User: Which surface does this minibinder cover on its target, a SAM domain-containing protein from Bilateria?

Target: MSVSLSLPVHQWGTEEVGAWLDFLCLSEYKDIFIGHDVRGAELIHLERRDLKDLGVTKVGHIKRILQGIREINRNSSASEA

Starting binder: SLEEVRRQAIRIIGELGRLKAPGNDSVTNEEMVEMVRRLVEKYSPEEKEHFKRAALGFIDAMRGAAASMFSEENFRDLERIVEEGVARSQ

This is the structural model for those sequences.
């Protein structure tokens, strides 16, 4: 069966993380995420404090990122069941 | 290389996602189809197929990773844009 070529999120590199930020309308943070080497393996464990340390200080942006991470974590366990 | 084709697919999907953002109507679906067509026009048939599979796979990943930002209709639009852009390049 020819399956999707997409990587599971914990294997995402900086290209995938950057594109994900584009989808969240947060392209302004691509450079800082890349510069701190935030890949999928790190992304799925980020918390509010980490985002503030990365310079994400606007509450609406923090909530958007954390919701996306929550969706990633919920969907990866649910869809594989 | 096919890995670079995959990376380009990821990059273009990110850009299209930005252009489809709620409240952003600066670029039409037809213009996005043309963006994809131009991107892949010089790829070999194998590279075009690899691009399409990588792009569609990443759109599907975004359904799980960015669902709160996009409707299912918008994800389907992205899929149609990729399919049509590749098809027109052939």
């Amino acid at each position: 069966m020819s399956v999707s070529l997409s990587l599971p999120v914990h294997q995402w590199g900086t290209e995938e993380v950057g594109a994900w930020l584009d989808f969240l309308c947060l392209s302004e943070y691509k450079d800082i995420f890349i510069g701190h080497d935030v890949r999928g393996a790190e992304l799925i464990h980020l918390e509010r404090r980490d985002l503030k340390d990365l310079g994400v200080t606007k509450v609406g942006h923090i909530k958007r990122i954390l919701q996306g991470i929550r969706e990633i974590n919920r969907n990866s366990s649910a869809s594989e069941a | 290389s096919l890995e670079e084709v995959r990376r380009q697919a990821i990059r273009i999907i990110g850009e299209l996602g930005r252009l489809k953002a709620p409240g952003n109507d600066s670029v039409t679906n037809e213009e996005m189809v043309e963006m994809v067509r131009r991107l892949v026009e010089k790829y070999s048939p194998e590279e075009k197929e690899h691009f399409k599979r990588a792009a569609l796979g990443f759109i599907d990943a975004m359904r799980g990773a960015a669902a709160s930002m996009f409707s299912e209709e918008n994800f389907r639009d992205l899929e149609r844009i990729v399919e049509e852009g590749v098809a027109r390049s052939q």

Reply: It covers a mostly helical face, including target E15, E16, W20, F23 and E71, with loop residues L5 and W12 alongside. All structures and binding effects here are computational predictions, with no experimental measurements behind them.

User: Do H50Y and F58H together weaken binding?

Reply: Yes, it is predicted to be far weaker. Binder Y50 newly reaches target V3 and L5. But where binder F58 rests against target W12, E16 and A19, histidine keeps only E16. That loss of hydrophobic contact may be the cost, though neither edit is tested alone.

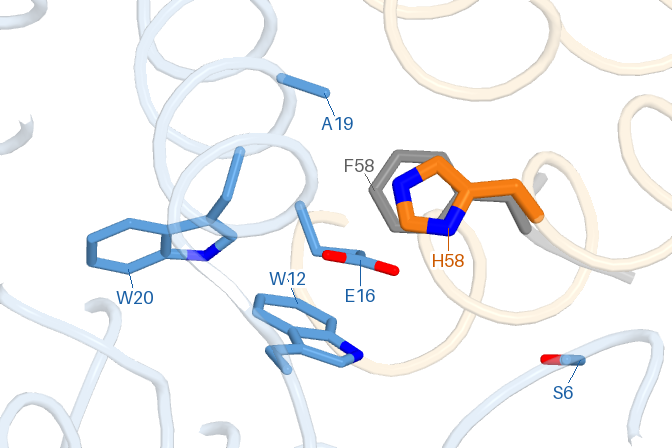
F58H near target W12, E16 and A19, with the old side chain gray, the new one orange and target residues blue. The close-ups each come from a single predicted structure, whose polar contacts are dashed; the text goes by what most predictions agree on, which may be fewer bonds.

User: Up, down or flat: binding after I13P and G14E?

Reply: Sharply down, in the prediction. Originally, binder I13 leans on target F23, and binder G14 grazes target A19, D22 and F23. The candidate cannot be placed reliably. Proline may disrupt helix 1, or glutamate may crowd the surface near acidic D22.

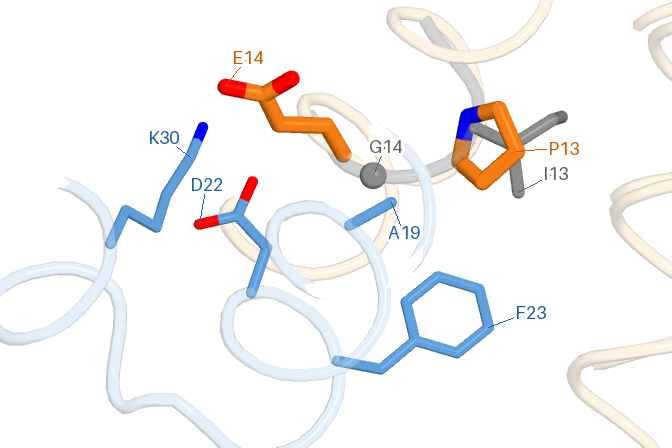
G14E and I13P near target A19, D22 and F23.

User: How do G64K and M69E alter recognition?

Reply: Predicted recognition is about unchanged. Binder K64 keeps the backbone hydrogen bond to target N75 and also leans against it. Binder E69, like methionine, touches target L24 and R64, and adds a salt bridge to R64, without net benefit for the pair.

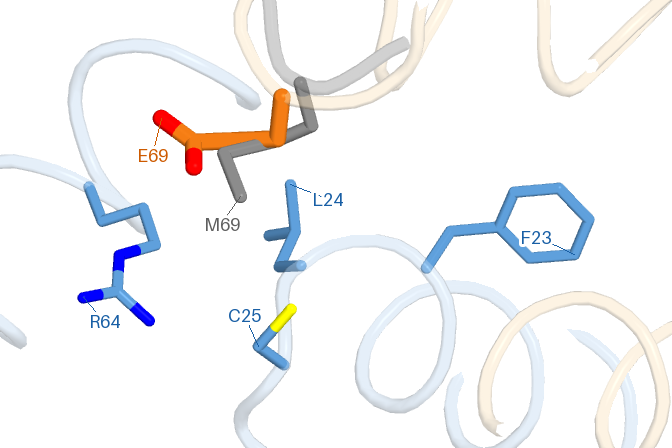
M69E near target L24 and R64.

User: Describe how G64A alone compares with the best design so far.

Reply: It is expected to bind about equally well. The hydrogen bond to target N75 comes from the binder's backbone, so alanine makes it just as glycine does.

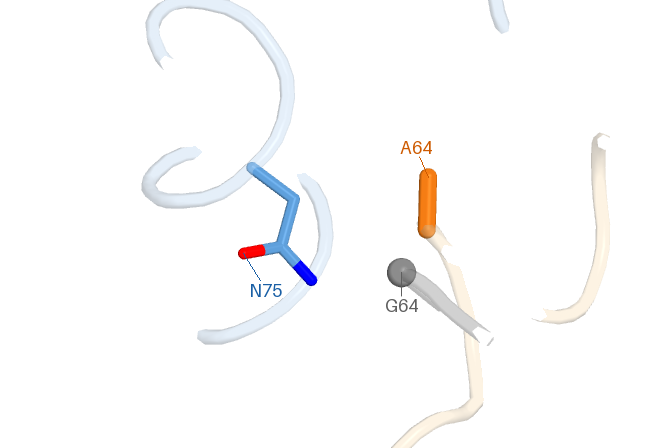
G64A beside target N75.

User: Does G57A make this a weaker binder?

Reply: No, predicted binding holds roughly steady. Binder G57 only brushes target S4 and S6, while alanine settles against L5 and S6. The methyl group fits but apparently adds little.

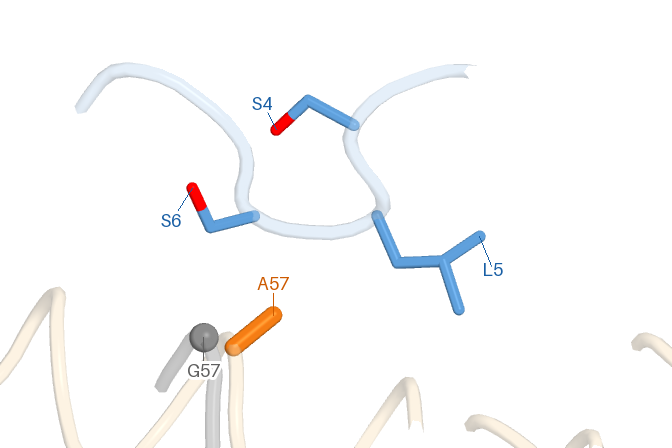
G57A beside target S4, L5 and S6.

User: Which way does binding go with F58D and A66Y?

Reply: Far down, by prediction. Binder F58 originally covers target W12, E16 and A19, and binder A66 touches target F23; afterward, no dependable arrangement emerges. Aspartate may be repelled by E16, or tyrosine may be too bulky for alanine's space.

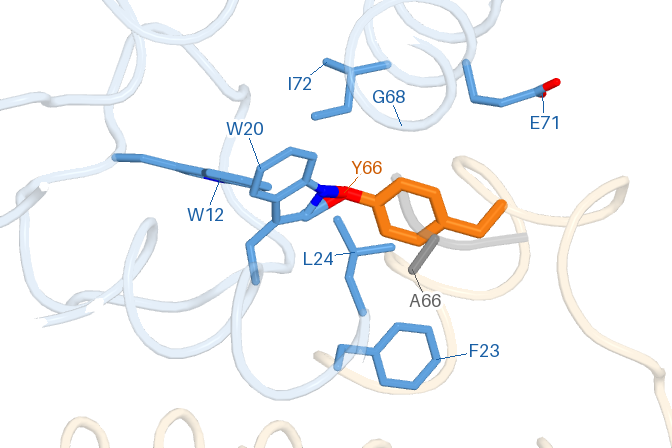
A66Y near target W20, F23 and L24.

User: What does F58Y do to recognition?

Reply: Predicted recognition worsens. Binder Y58 retains the contacts with target W12, E16 and A19, and adds hydrogen bonds to the backbone of E16 and W20. The contacts alone don't explain the decline; perhaps burying a hydroxyl costs more than those bonds repay.

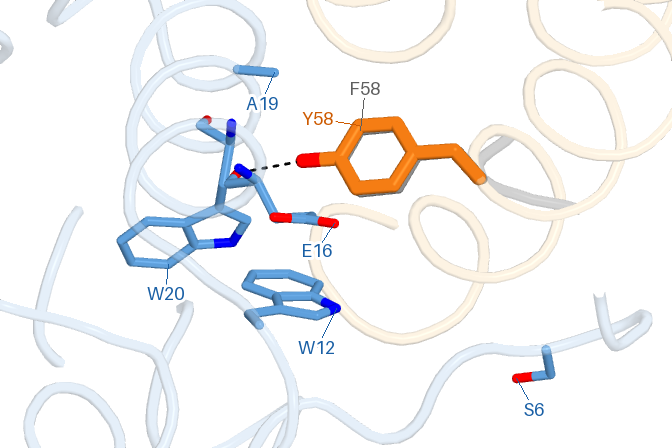
F58Y near target W12, E16, A19 and W20.

User: How does a candidate with R53H and A67V compare?

Reply: It is modelled to bind much like the best design so far. Binder H53 rests on target L5, as arginine does. Binder V67 loses alanine's backbone hydrogen bond to target E71 and only skims L24 and E71, so that bond seems dispensable here.

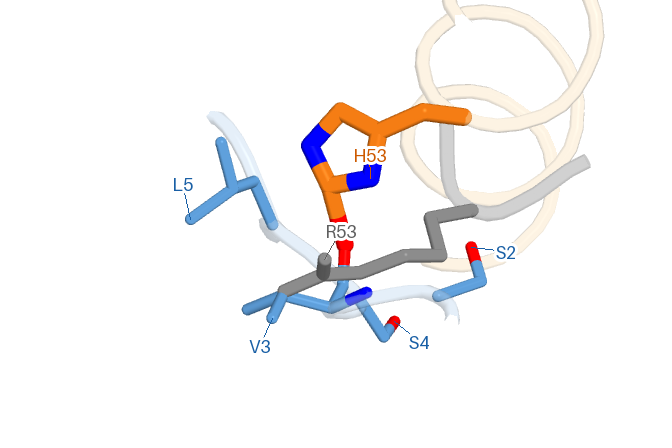
R53H beside target L5.

User: Is binding weaker with M62R?

Reply: Yes, it is predicted to be weaker. Binder M62 nestles against target W12, W20 and F23; arginine keeps only the last two. Nearby, binder A65 loses its hold on target W20 and I72, and binder A66 leaves target F23. A long, charged side chain probably fits this aromatic patch poorly.

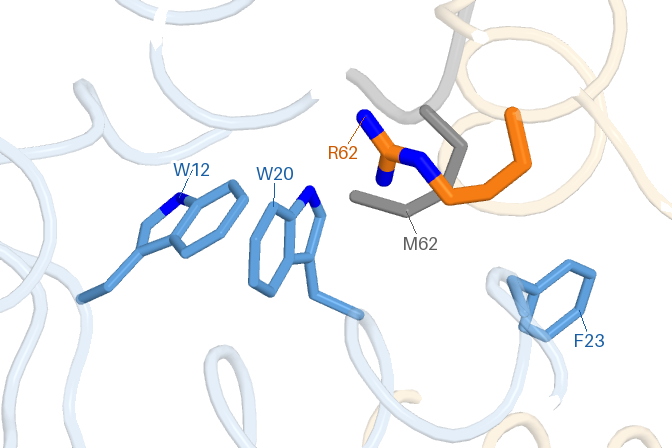
M62R among target W12, W20 and F23.

User: Up, down or flat after R6Q?

Reply: Roughly flat, as computed. Binder position 6 trades a salt bridge with target E16 for contact with S6. The binder shifts, and its R7 leaves target E15 for L7, Q11 and E16, which may compensate.

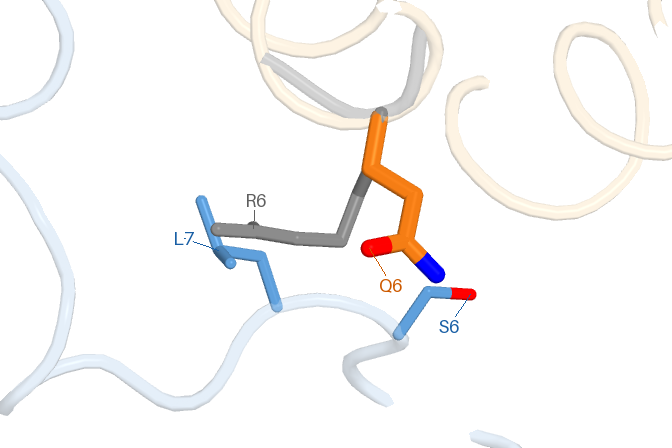
R6Q near target S6 and L7, with the old binder overlaid on the new pose.

User: How do R53Q and G64P affect recognition?

Reply: It is predicted to worsen. Binder Q53 largely loses arginine's contact with target L5. Binder P64 touches target N75 but lacks the backbone hydrogen bond that glycine, alanine and lysine all make. Proline may also strain helix 3, but either edit could be responsible.

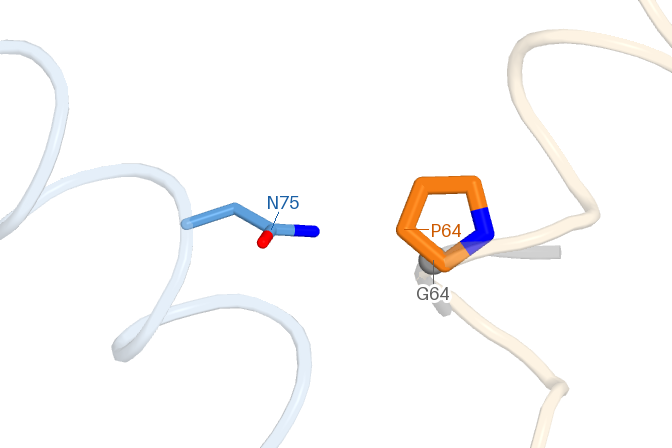
G64P beside target N75.

User: Describe binding with A61Q against the best design so far.

Reply: It is predicted to be tighter. Binder A61 scarcely reaches target S6 and W12; glutamine lies against both and hydrogen-bonds to the backbone of target L7. Its length and amide tip seem to suit this loop. Binder R11 also replaces R7 in a salt bridge with target E15. A61Q is carried forward.

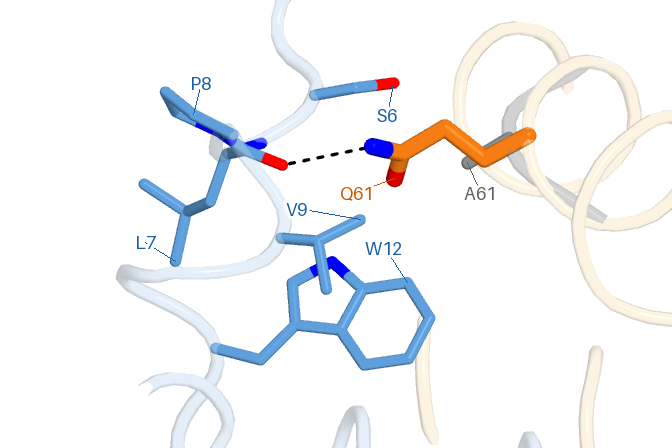
A61Q near target S6, L7 and W12.

User: Does adding M62N and F70H weaken binding?

Reply: No, it strengthens predicted binding. Binder N62 gives up methionine's contact with target W12, keeps F23 and hydrogen-bonds to W20. Binder H70 swaps phenylalanine's packing against target F23 for a hydrogen bond to its backbone. The binder shifts, and its R6 and R7 bond to the backbone of target L5 and Q11, respectively. Both edits join A61Q in the best design so far, though their separate contributions are unclear.

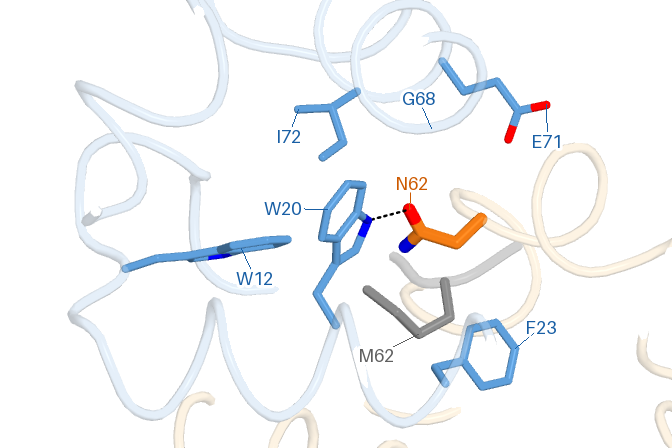
M62N near target W12, W20 and F23.

User: Where does binding go after R11Q?

Reply: Steeply down, in the prediction. Binder R11 forms salt bridges with target E15 and E16, while glutamine makes no lasting contact. Binder R6 and R7 gain salt bridges to that pair but lose their contacts with target L7. Position 11 may therefore help anchor helix 1.

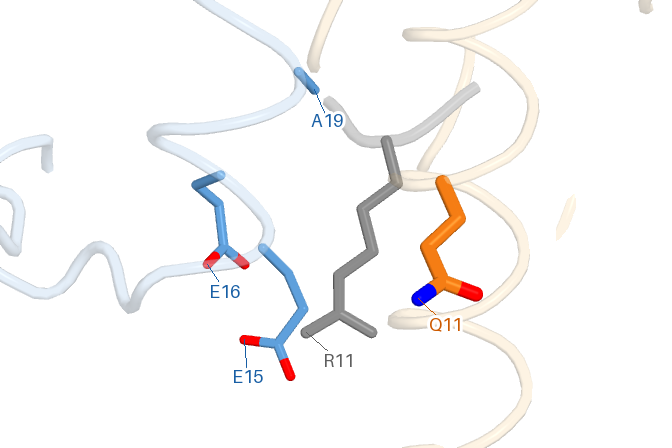
R11Q near target E15 and E16.

User: How does N62L change recognition?

Reply: Modelled recognition worsens. Binder L62 touches target W20 and F23 but cannot make asparagine's hydrogen bond to W20. The binder shifts, and its R6 and R7 lose their bonds to the target backbone. This suggests that a small polar partner for W20 helps set the pose.

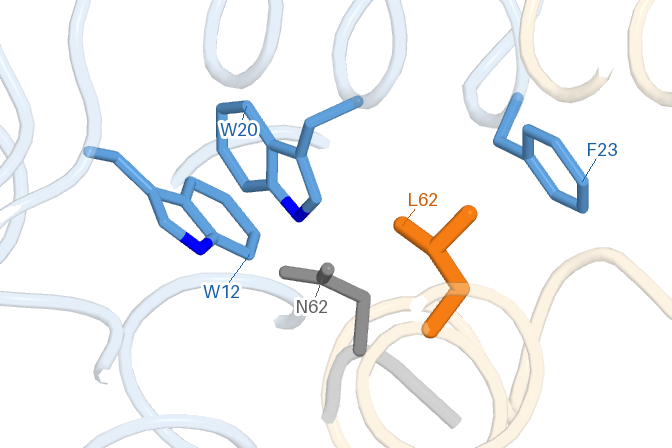
N62L near target W20 and F23, with the old binder overlaid on the new pose.

User: How does the candidate with R11H and A54S compare?

Reply: Its predicted binding about matches the best design so far. Binder H11 loses arginine's salt bridges but touches target E15 and E16 and hydrogen-bonds to E16. Binder S54, like alanine, only grazes the target loop around L5 and S6. Staying engaged with the glutamates may matter more than charge itself.

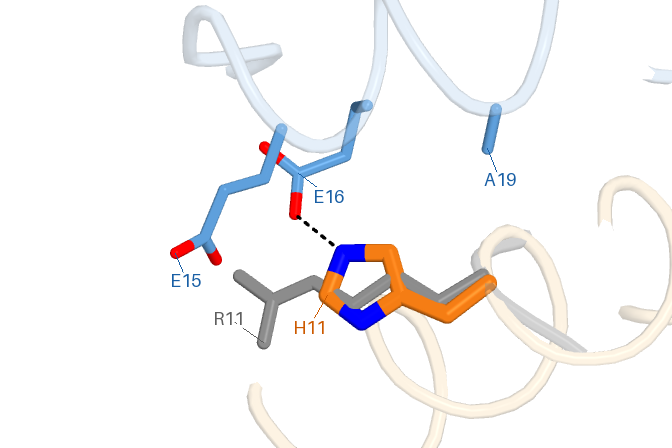
R11H near target E15 and E16.

User: Does H70Y make binding weaker?

Reply: Yes, by prediction. Binder Y70 keeps histidine's hydrogen bond to the target F23 backbone and adds packing against F23 and C25. Binder F75, however, loses contact with target F23. The larger ring may displace it, but that loss also occurs harmlessly with R11H and A54S, so the cause is uncertain.

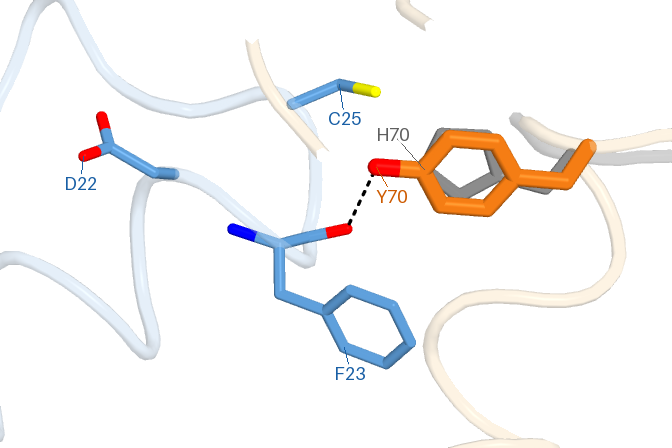
H70Y near target F23 and C25.

User: Which design is best overall?

Reply: The one carrying A61Q, M62N and F70H, which is predicted to bind far better than the start.

Final binder: SLEEVRRQAIRIIGELGRLKAPGNDSVTNEEMVEMVRRLVEKYSPEEKEHFKRAALGFIDQNRGAAASMHSEENFRDLERIVEEGVARSQ

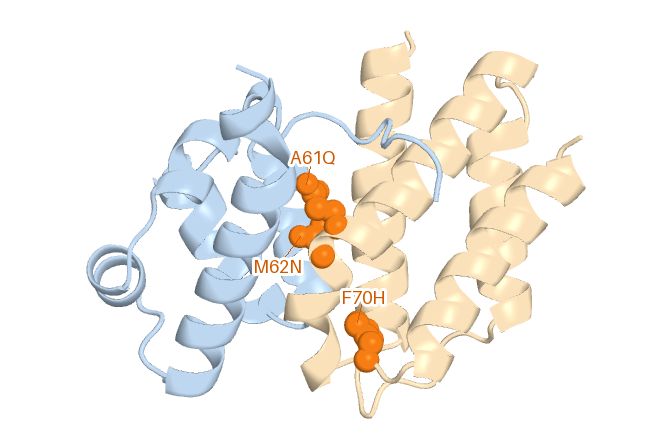
The final complex, with the target pale blue, the binder pale orange and side chains that differ from the start as orange spheres.

User: What does this target want from a binder?

Reply: The predictions favor hydrophobic cover for target W12, W20 and F23, combined with well-placed hydrogen bonds. In the final model, binder F58 touches all three, and binder I13, I59, A66 and F75 gather around F23.

On the binder, they favor asparagine at 62 to bond with target W20, and histidine at 70 to bond with the F23 backbone. Glutamine is favored at 61, although it ends up against target N75, so its earlier loop contacts may not be essential. Position 11 needs to engage target E15 and E16, as arginine or histidine does.

They disfavor tyrosine at binder 58 or 70, arginine or leucine at 62, and glutamine at 11. Helix prolines and histidine or aspartate at 58 also look risky, though they appear only in paired edits. Extra contacts alone do not ensure better predicted binding.